Engineer: The target is a bacterial CMP/dCMP-type deaminase domain-containing protein.

Target sequence: MVTLDQDDIRYLRRAIELSRAAKAKGNGAYGAVLVGADGAVLAEAENDQASGHDVTGHAEMNLLRIAGGRFDDRTLAGATVYASAEPCAMCAGAVFWSGVRRLVYALSSERNYGALPRTENELHLGCREVLARGRRGVVVDGPALEDEAEQVFRD

Starting nanobody: QLQLVESGGGLVQAGGSMRLSCAASGTISYYMMGWHRQAPGKQRELVARIVSSYIHYDDSVKGRFTISRDNTKNTVYLQMNSLKVEDTAVYYCAAWILGGSLNPNNPDYWGQGTQVTVSS

Analyst: Every structure and binding outcome here is a computed prediction, and none is a measurement.

Engineer: What does Y30L/Y31F/Y54K do to the starting nanobody?

Analyst: That candidate is predicted to bind far worse, so the start remains the running best. Originally, binder Y30 in CDR1 rests against target A115, L116, F153 and R154, binder Y31 meets target L116, and binder Y54 in CDR2 covers target K25 and G26. The candidate cannot be placed reliably. Losing the ring at 30 or putting a lysine beside target K25 could hurt, but the changes cannot be separated.

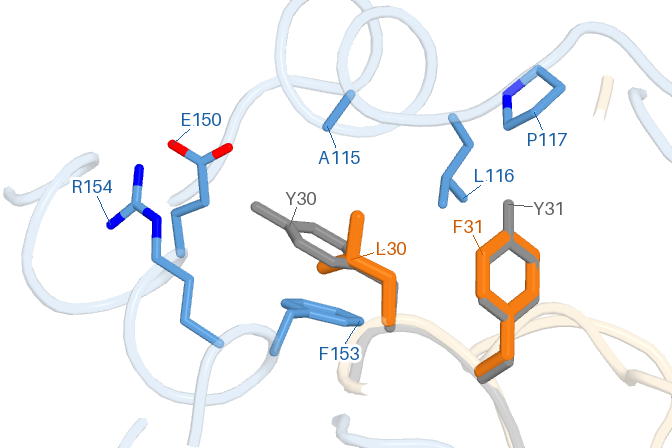
Y30L and Y31F are laid onto the earlier pose near target L116, F153 and R154, with old side chains gray, new ones orange and target residues blue. Throughout, dashed lines are the polar contacts of just the one model drawn; the description keeps to bonds found in a majority of the models.

Engineer: What about Y54F/S101N/P104L?

Analyst: It is predicted to bind better and becomes the running best. Binder F54 keeps the contact with target K25 and G26. In CDR3, N101 hydrogen-bonds to target Q49, which serine only grazes, and L104 reaches target A50, where proline has no stable contact. Elsewhere, binder R49, G99 and N106 gain hydrogen bonds to target G26, Y30 and N121 respectively, while binder S29 loses its own. A closer CDR3 fit may explain the gain, though no change earns the credit alone.

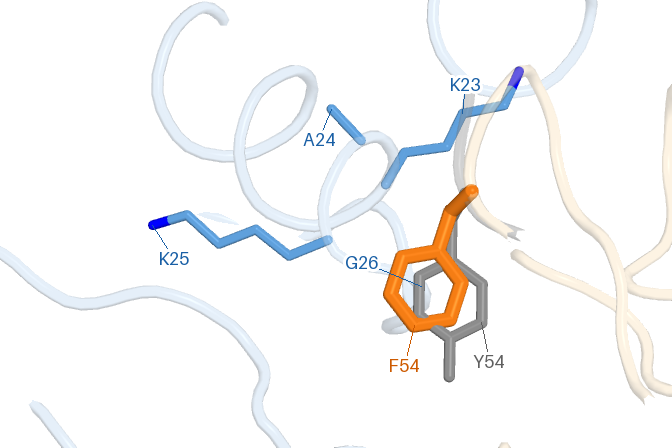
Y54F is shown beside target K23, A24, K25 and G26.

Engineer: How does S29F fare on that background?

Analyst: It is predicted to weaken binding, so serine stays. Either side chain at this CDR1 position only skims target F153 and R154, but with phenylalanine, binder V51 loses its packing against target G26, as does binder L98 against target K23. The bulky ring may nudge its neighbours away without finding a place itself.

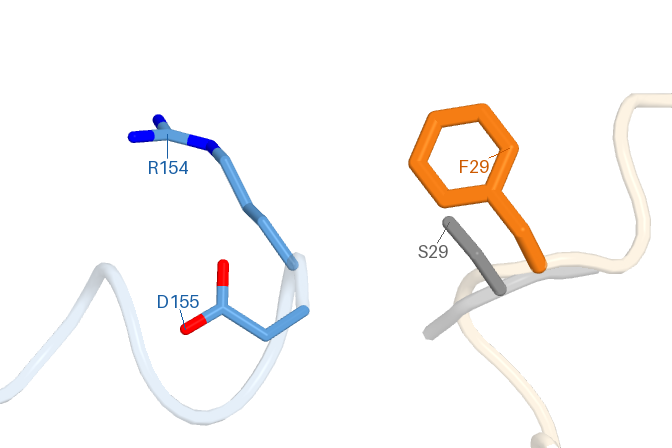
S29F is shown with target R154 and D155.

Engineer: And N103H/Y109V in CDR3?

Analyst: The pair is predicted to be harmless, with no real gain, and is not kept. Binder H103 settles against target V55, which asparagine only brushes, while V109 gives up tyrosine's hydrogen bond to the backbone of target R118. The effects may cancel, or both may be small.

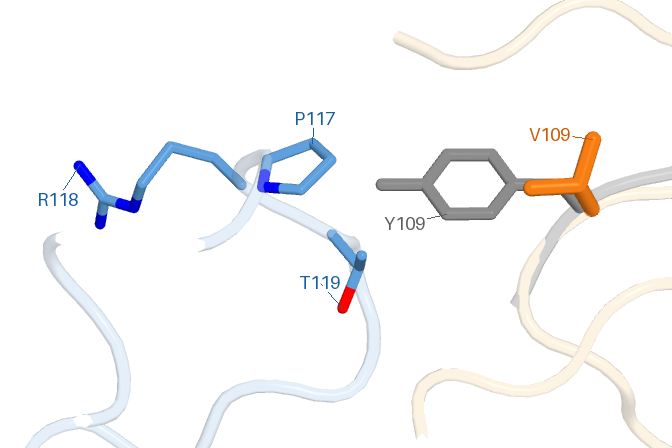
Y109V is shown near target P117, R118 and T119.

Engineer: What happens with G100S?

Analyst: Predicted binding is about the same, and the running best keeps glycine. In CDR3, S100 sits more closely against target Y30, and its backbone hydrogen-bonds to target Q49 and H58. However, binder G99 and N101 lose their bonds to target Y30 and Q49, so the loop seems to trade one set of interactions for another.

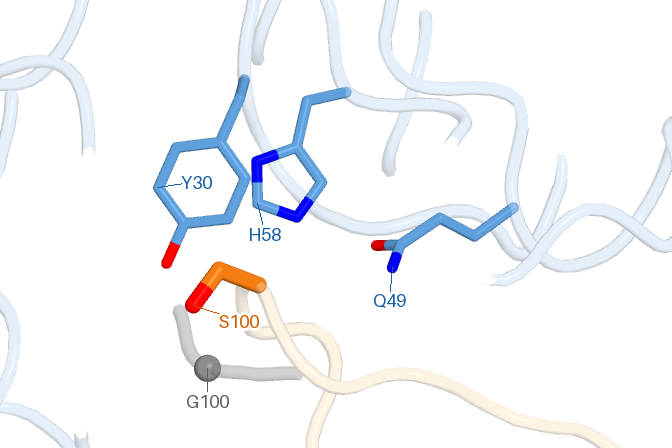
G100S is shown among target Y30, Q49 and H58.

Engineer: How about Y30E/L98F/L102N?

Analyst: This is predicted to diminish binding sharply and is dropped. In the running best, binder Y30 lies against target L116 and R154, while in CDR3, L98 meets target K23 and L102 meets target N27 and A50. With no trustworthy pose, the new contacts are unknown. Charged or polar replacements at 30 and 102 could remove useful nonpolar surface, and a ring at 98 could crowd the site.

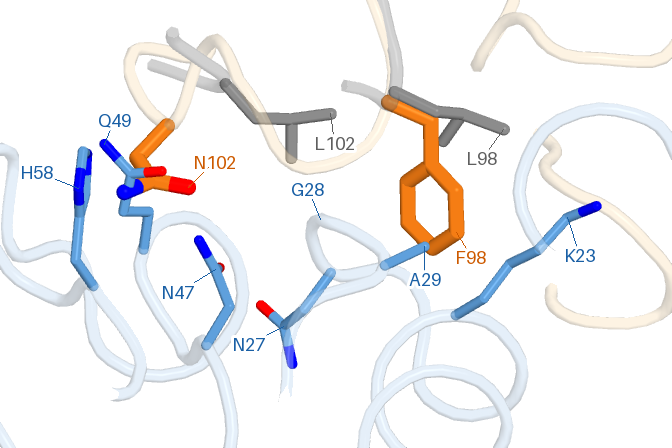
L98F and L102N are laid onto the earlier pose near target K23, N27, G28 and Q49.

Engineer: What does Y31E/I97V give?

Analyst: It is predicted to bind much worse, leaving the running best in place. Binder Y31 has only a glancing contact with target P117, whereas I97 in CDR3 leans on target L116. The candidate's placement is too uncertain to read. Valine may fall short of that nonpolar patch, or glutamate may be poorly tolerated beside it.

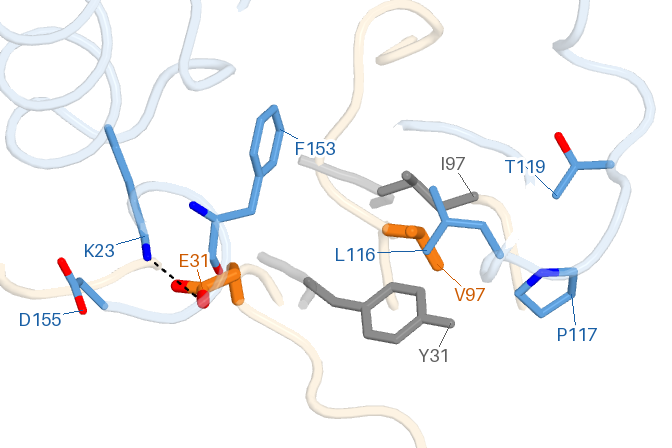
I97V and Y31E are shown with target L116, P117, T119 and F153.

Engineer: And I97Y/N103M?

Analyst: These changes are predicted to boost binding, and both carry forward. Binder Y97 still meets target L116 but also reaches target N112, hydrogen-bonding to its side chain and backbone. Binder M103 lies along target Q49, D54 and V55, where asparagine just grazes V55. Binder Y30 also gains a hydrogen bond to target R154. Tyrosine's ring and hydroxyl seem suited to a partly polar patch, and flexible methionine can follow a surface, so either could contribute.

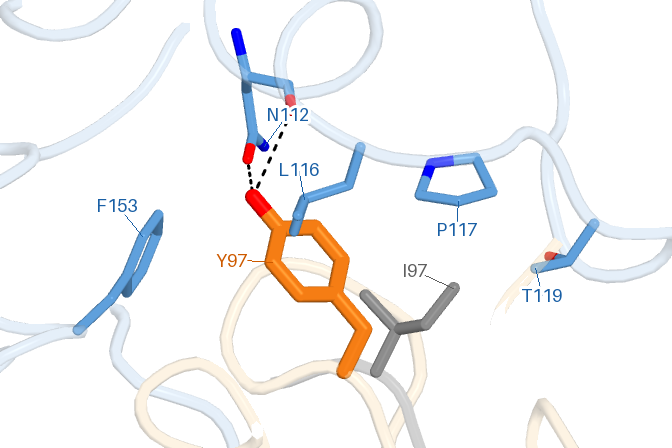
I97Y is shown with target N112, L116 and F153.

Engineer: What does S29A do?

Analyst: Alanine is predicted to be helpful and joins the running best. Like serine, it makes only faint contact with target F153 and R154, so the contacts do not explain the gain. Taken with the phenylalanine result, it suggests that this edge position prefers something small and needs no hydroxyl.

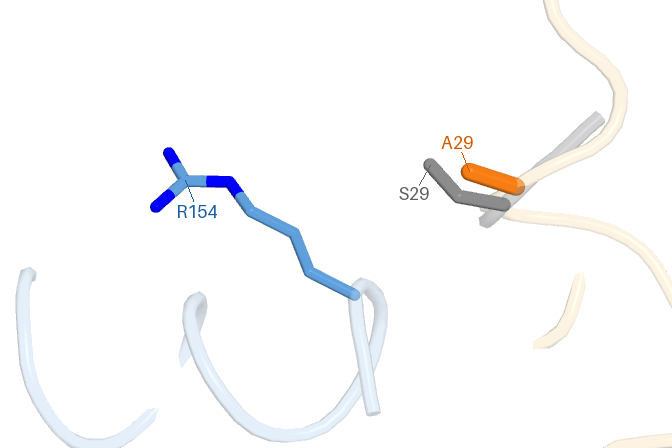
S29A is shown beside target R154.

Engineer: How does L98I/N106K compare?

Analyst: It is predicted to strengthen binding and becomes the running best. Binder I98 keeps leucine's packing against target K23 and F153 and its backbone bond to target A29. Binder K106 retains a backbone hydrogen bond to target N121 but loses the side-chain one. Nearby, binder Y97 gains contact with target Y113, while binder M103 loses target Q49. Isoleucine's branching close to the backbone might steady the loop, but neither change is isolated here.

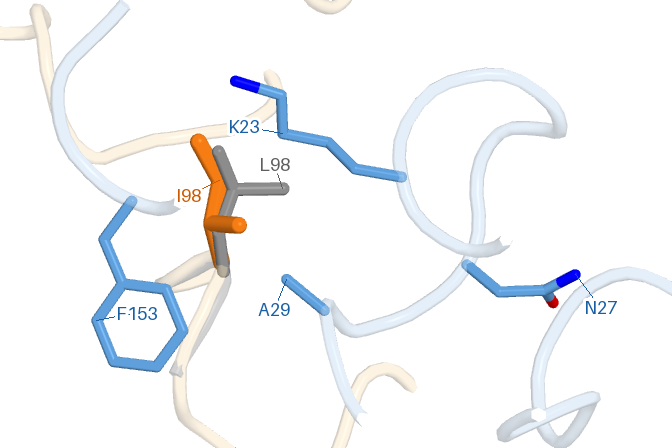
L98I is shown with target K23, N27, A29 and F153.

Engineer: What about F54Y/L104V?

Analyst: That candidate is predicted to bind worse and is set aside. Binder Y54 covers target A24, K25 and G26 just as phenylalanine does, but the shorter V104 no longer reaches target A50. Hydrogen bonds also disappear between binder R49 and target G26, and between binder G99 and target N112 and Y113. Despite some new packing elsewhere, the lost reach or the added hydroxyl may unsettle the fit.

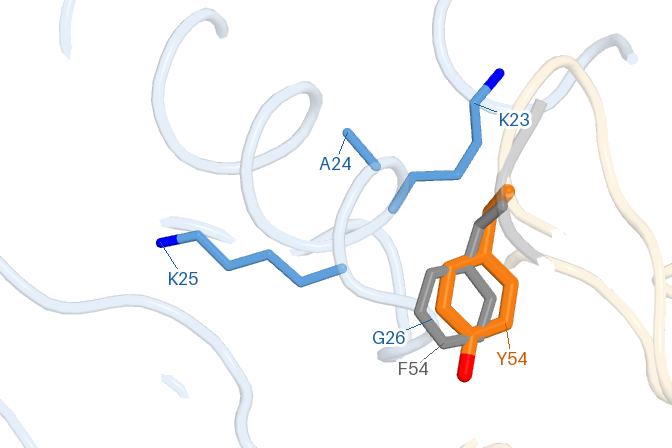
F54Y is shown beside target K23, A24, K25 and G26.

Engineer: And F54Y/I98L?

Analyst: Restoring these starting residues is predicted to be harmful, so F54 and I98 stay. Binder Y54 keeps target K25 and G26 but loses A24, while binder L98 has the same partners as isoleucine. Both candidates that restore tyrosine fare worse, which hints at a preference for phenylalanine, although each carries another change.

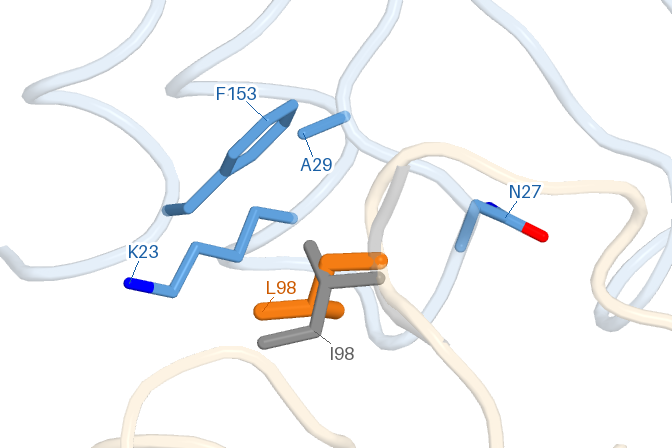
I98L is shown with target K23, N27, A29 and F153.

Engineer: What happens with Y30T?

Analyst: It is predicted to weaken binding greatly and is not adopted. Binder Y30 rests against target F153 and R154 and hydrogen-bonds to that arginine. Threonine makes no lasting contact, and the nanobody takes a different pose. Since this change stands alone, it suggests that the large ring helps anchor the binder's orientation.

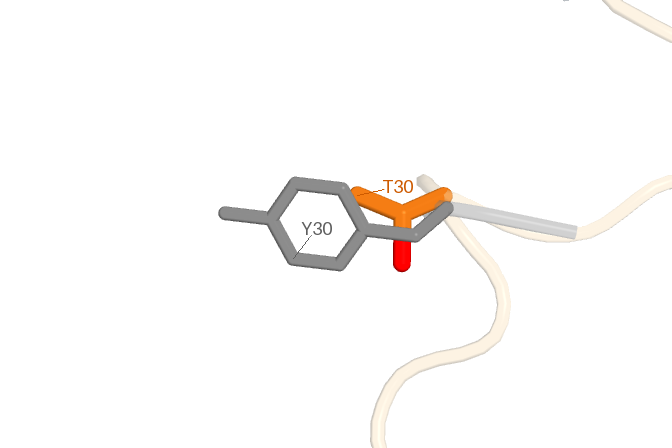
Y30T is shown with the old binder laid onto the new pose, where no target residue is close enough to draw.

Engineer: How does R49V/D108I fare?

Analyst: The pair is predicted to be very harmful, and the running best stands. Binder R49 in CDR2 hydrogen-bonds to the backbone of target G26, and D108 in CDR3 bonds to target N121. No dependable pose emerges for the candidate. Neither nonpolar side chain can make those bonds, which plausibly explains the loss without showing which matters more.

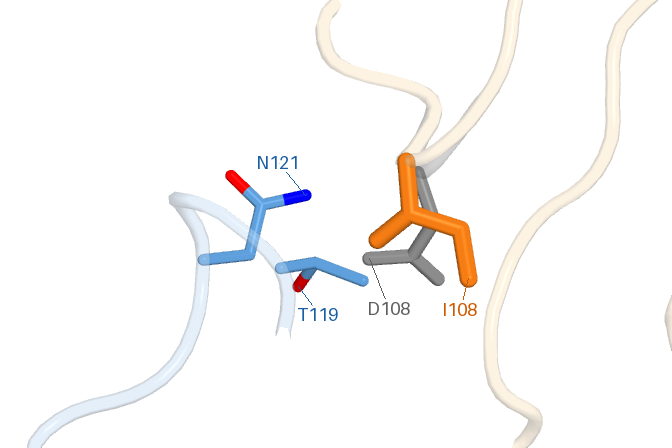
D108I is laid onto the earlier pose near target T119 and N121.

Engineer: What about F54A/G99T/P107S?

Analyst: It is predicted to bind far worse and is discarded. Its placement is unresolved, so the clues come from the running best. Alanine removes the ring covering target A24 through G26. Binder G99 uses its backbone to bond with target Y30, N112 and Y113, a close approach that threonine might obstruct. Binder P107 hardly meets target N121 but could shape the loop. Any of these may contribute.

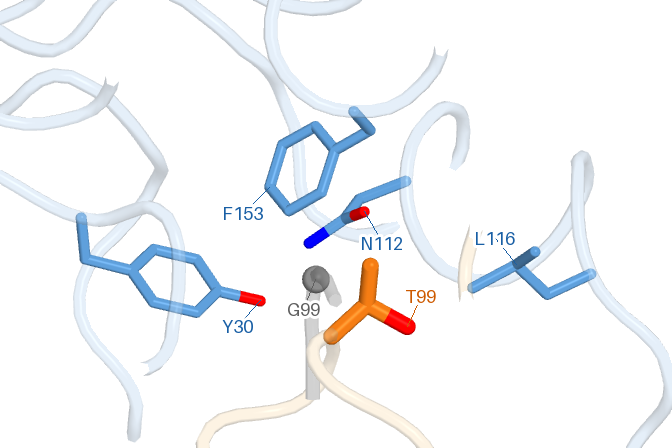
G99T is shown among target Y30, N112, L116 and F153.

Engineer: And R49K alone?

Analyst: Lysine is predicted to diminish binding severely, so arginine stays. The hydrogen bond to the backbone of target G26 disappears, and K49 merely brushes target A50. Binder S52 also loses its bond to target D155, and binder L104 leaves target A50. Positive charge alone appears insufficient, and arginine's reach and broad hydrogen-bonding head probably matter.

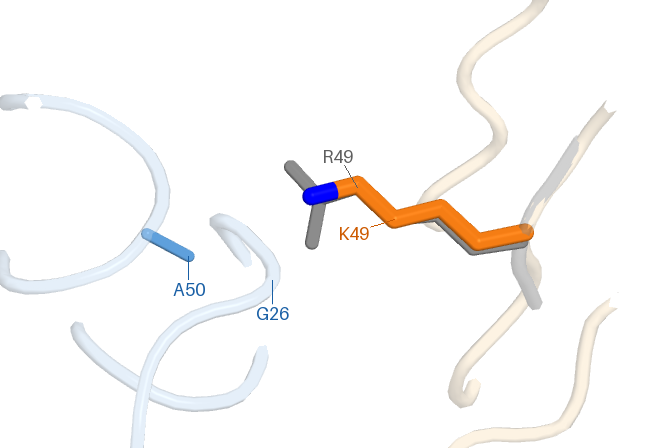
R49K is shown with target G26 and A50.

Engineer: What does Y30F/L104I do?

Analyst: It is predicted to leave binding about unchanged and does not replace the running best. Binder F30 still rests against target F153 and R154, without tyrosine's hydrogen bond, and I104 meets target A50 as leucine does. Compared with the threonine result, this suggests that the ring at 30 matters more than its hydroxyl.

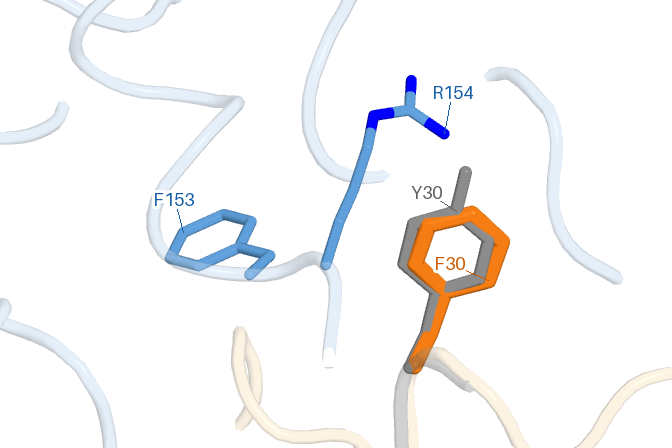
Y30F is shown beside target F153 and R154.

Engineer: Which design is best overall?

Analyst: The one carrying S29A/Y54F/I97Y/L98I/S101N/N103M/P104L/N106K. It is predicted to bind far better than the start, with a confidently modelled interface.

Final sequence: QLQLVESGGGLVQAGGSMRLSCAASGTIAYYMMGWHRQAPGKQRELVARIVSSFIHYDDSVKGRFTISRDNTKNTVYLQMNSLKVEDTAVYYCAAWYIGGNLMLNKPDYWGQGTQVTVSS

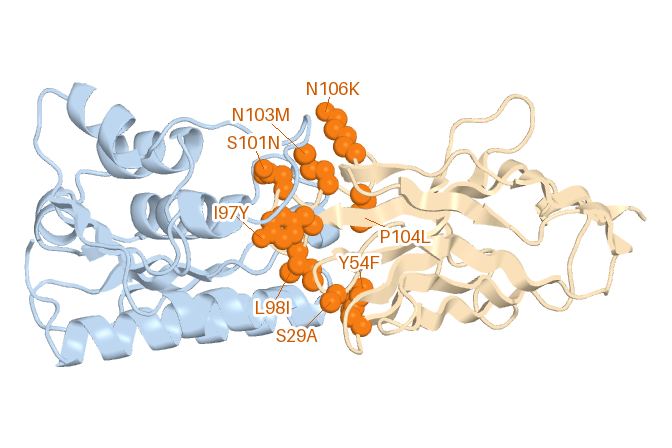
The whole final complex shows the target in pale blue and the binder in pale orange, with side chains that differ from the start as orange spheres.

Engineer: So what does this target want from a binder?

Analyst: The predictions most clearly favor an aromatic ring at binder 30, against target F153 and R154, and arginine at binder 49, reaching the backbone of target G26. They also favor a small residue, preferably alanine, at binder 29. Single changes inform each of these preferences.

The evidence elsewhere comes mostly from combined changes and is less certain. It favors phenylalanine at binder 54 over target A24 through G26, and a closely fitted CDR3. In that loop, tyrosine at 97 meets target N112, Y113 and L116, isoleucine at 98 meets target K23 and F153, and glycine at 99 offers its backbone for hydrogen bonds. Binder N101 and D108 supply polar partners for target Q49 and N121 respectively. Long nonpolar side chains at binder 102, 103 and 104 cover target N27, V55 and A50.

The predictions argue against bulk at binder 29, losing the ring at 30, and replacing arginine at 49, even with lysine. More tentatively, they discourage glutamate at 30 or 31, shorter side chains at 54, 97 or 104, added bulk at 99, and a nonpolar residue at 108.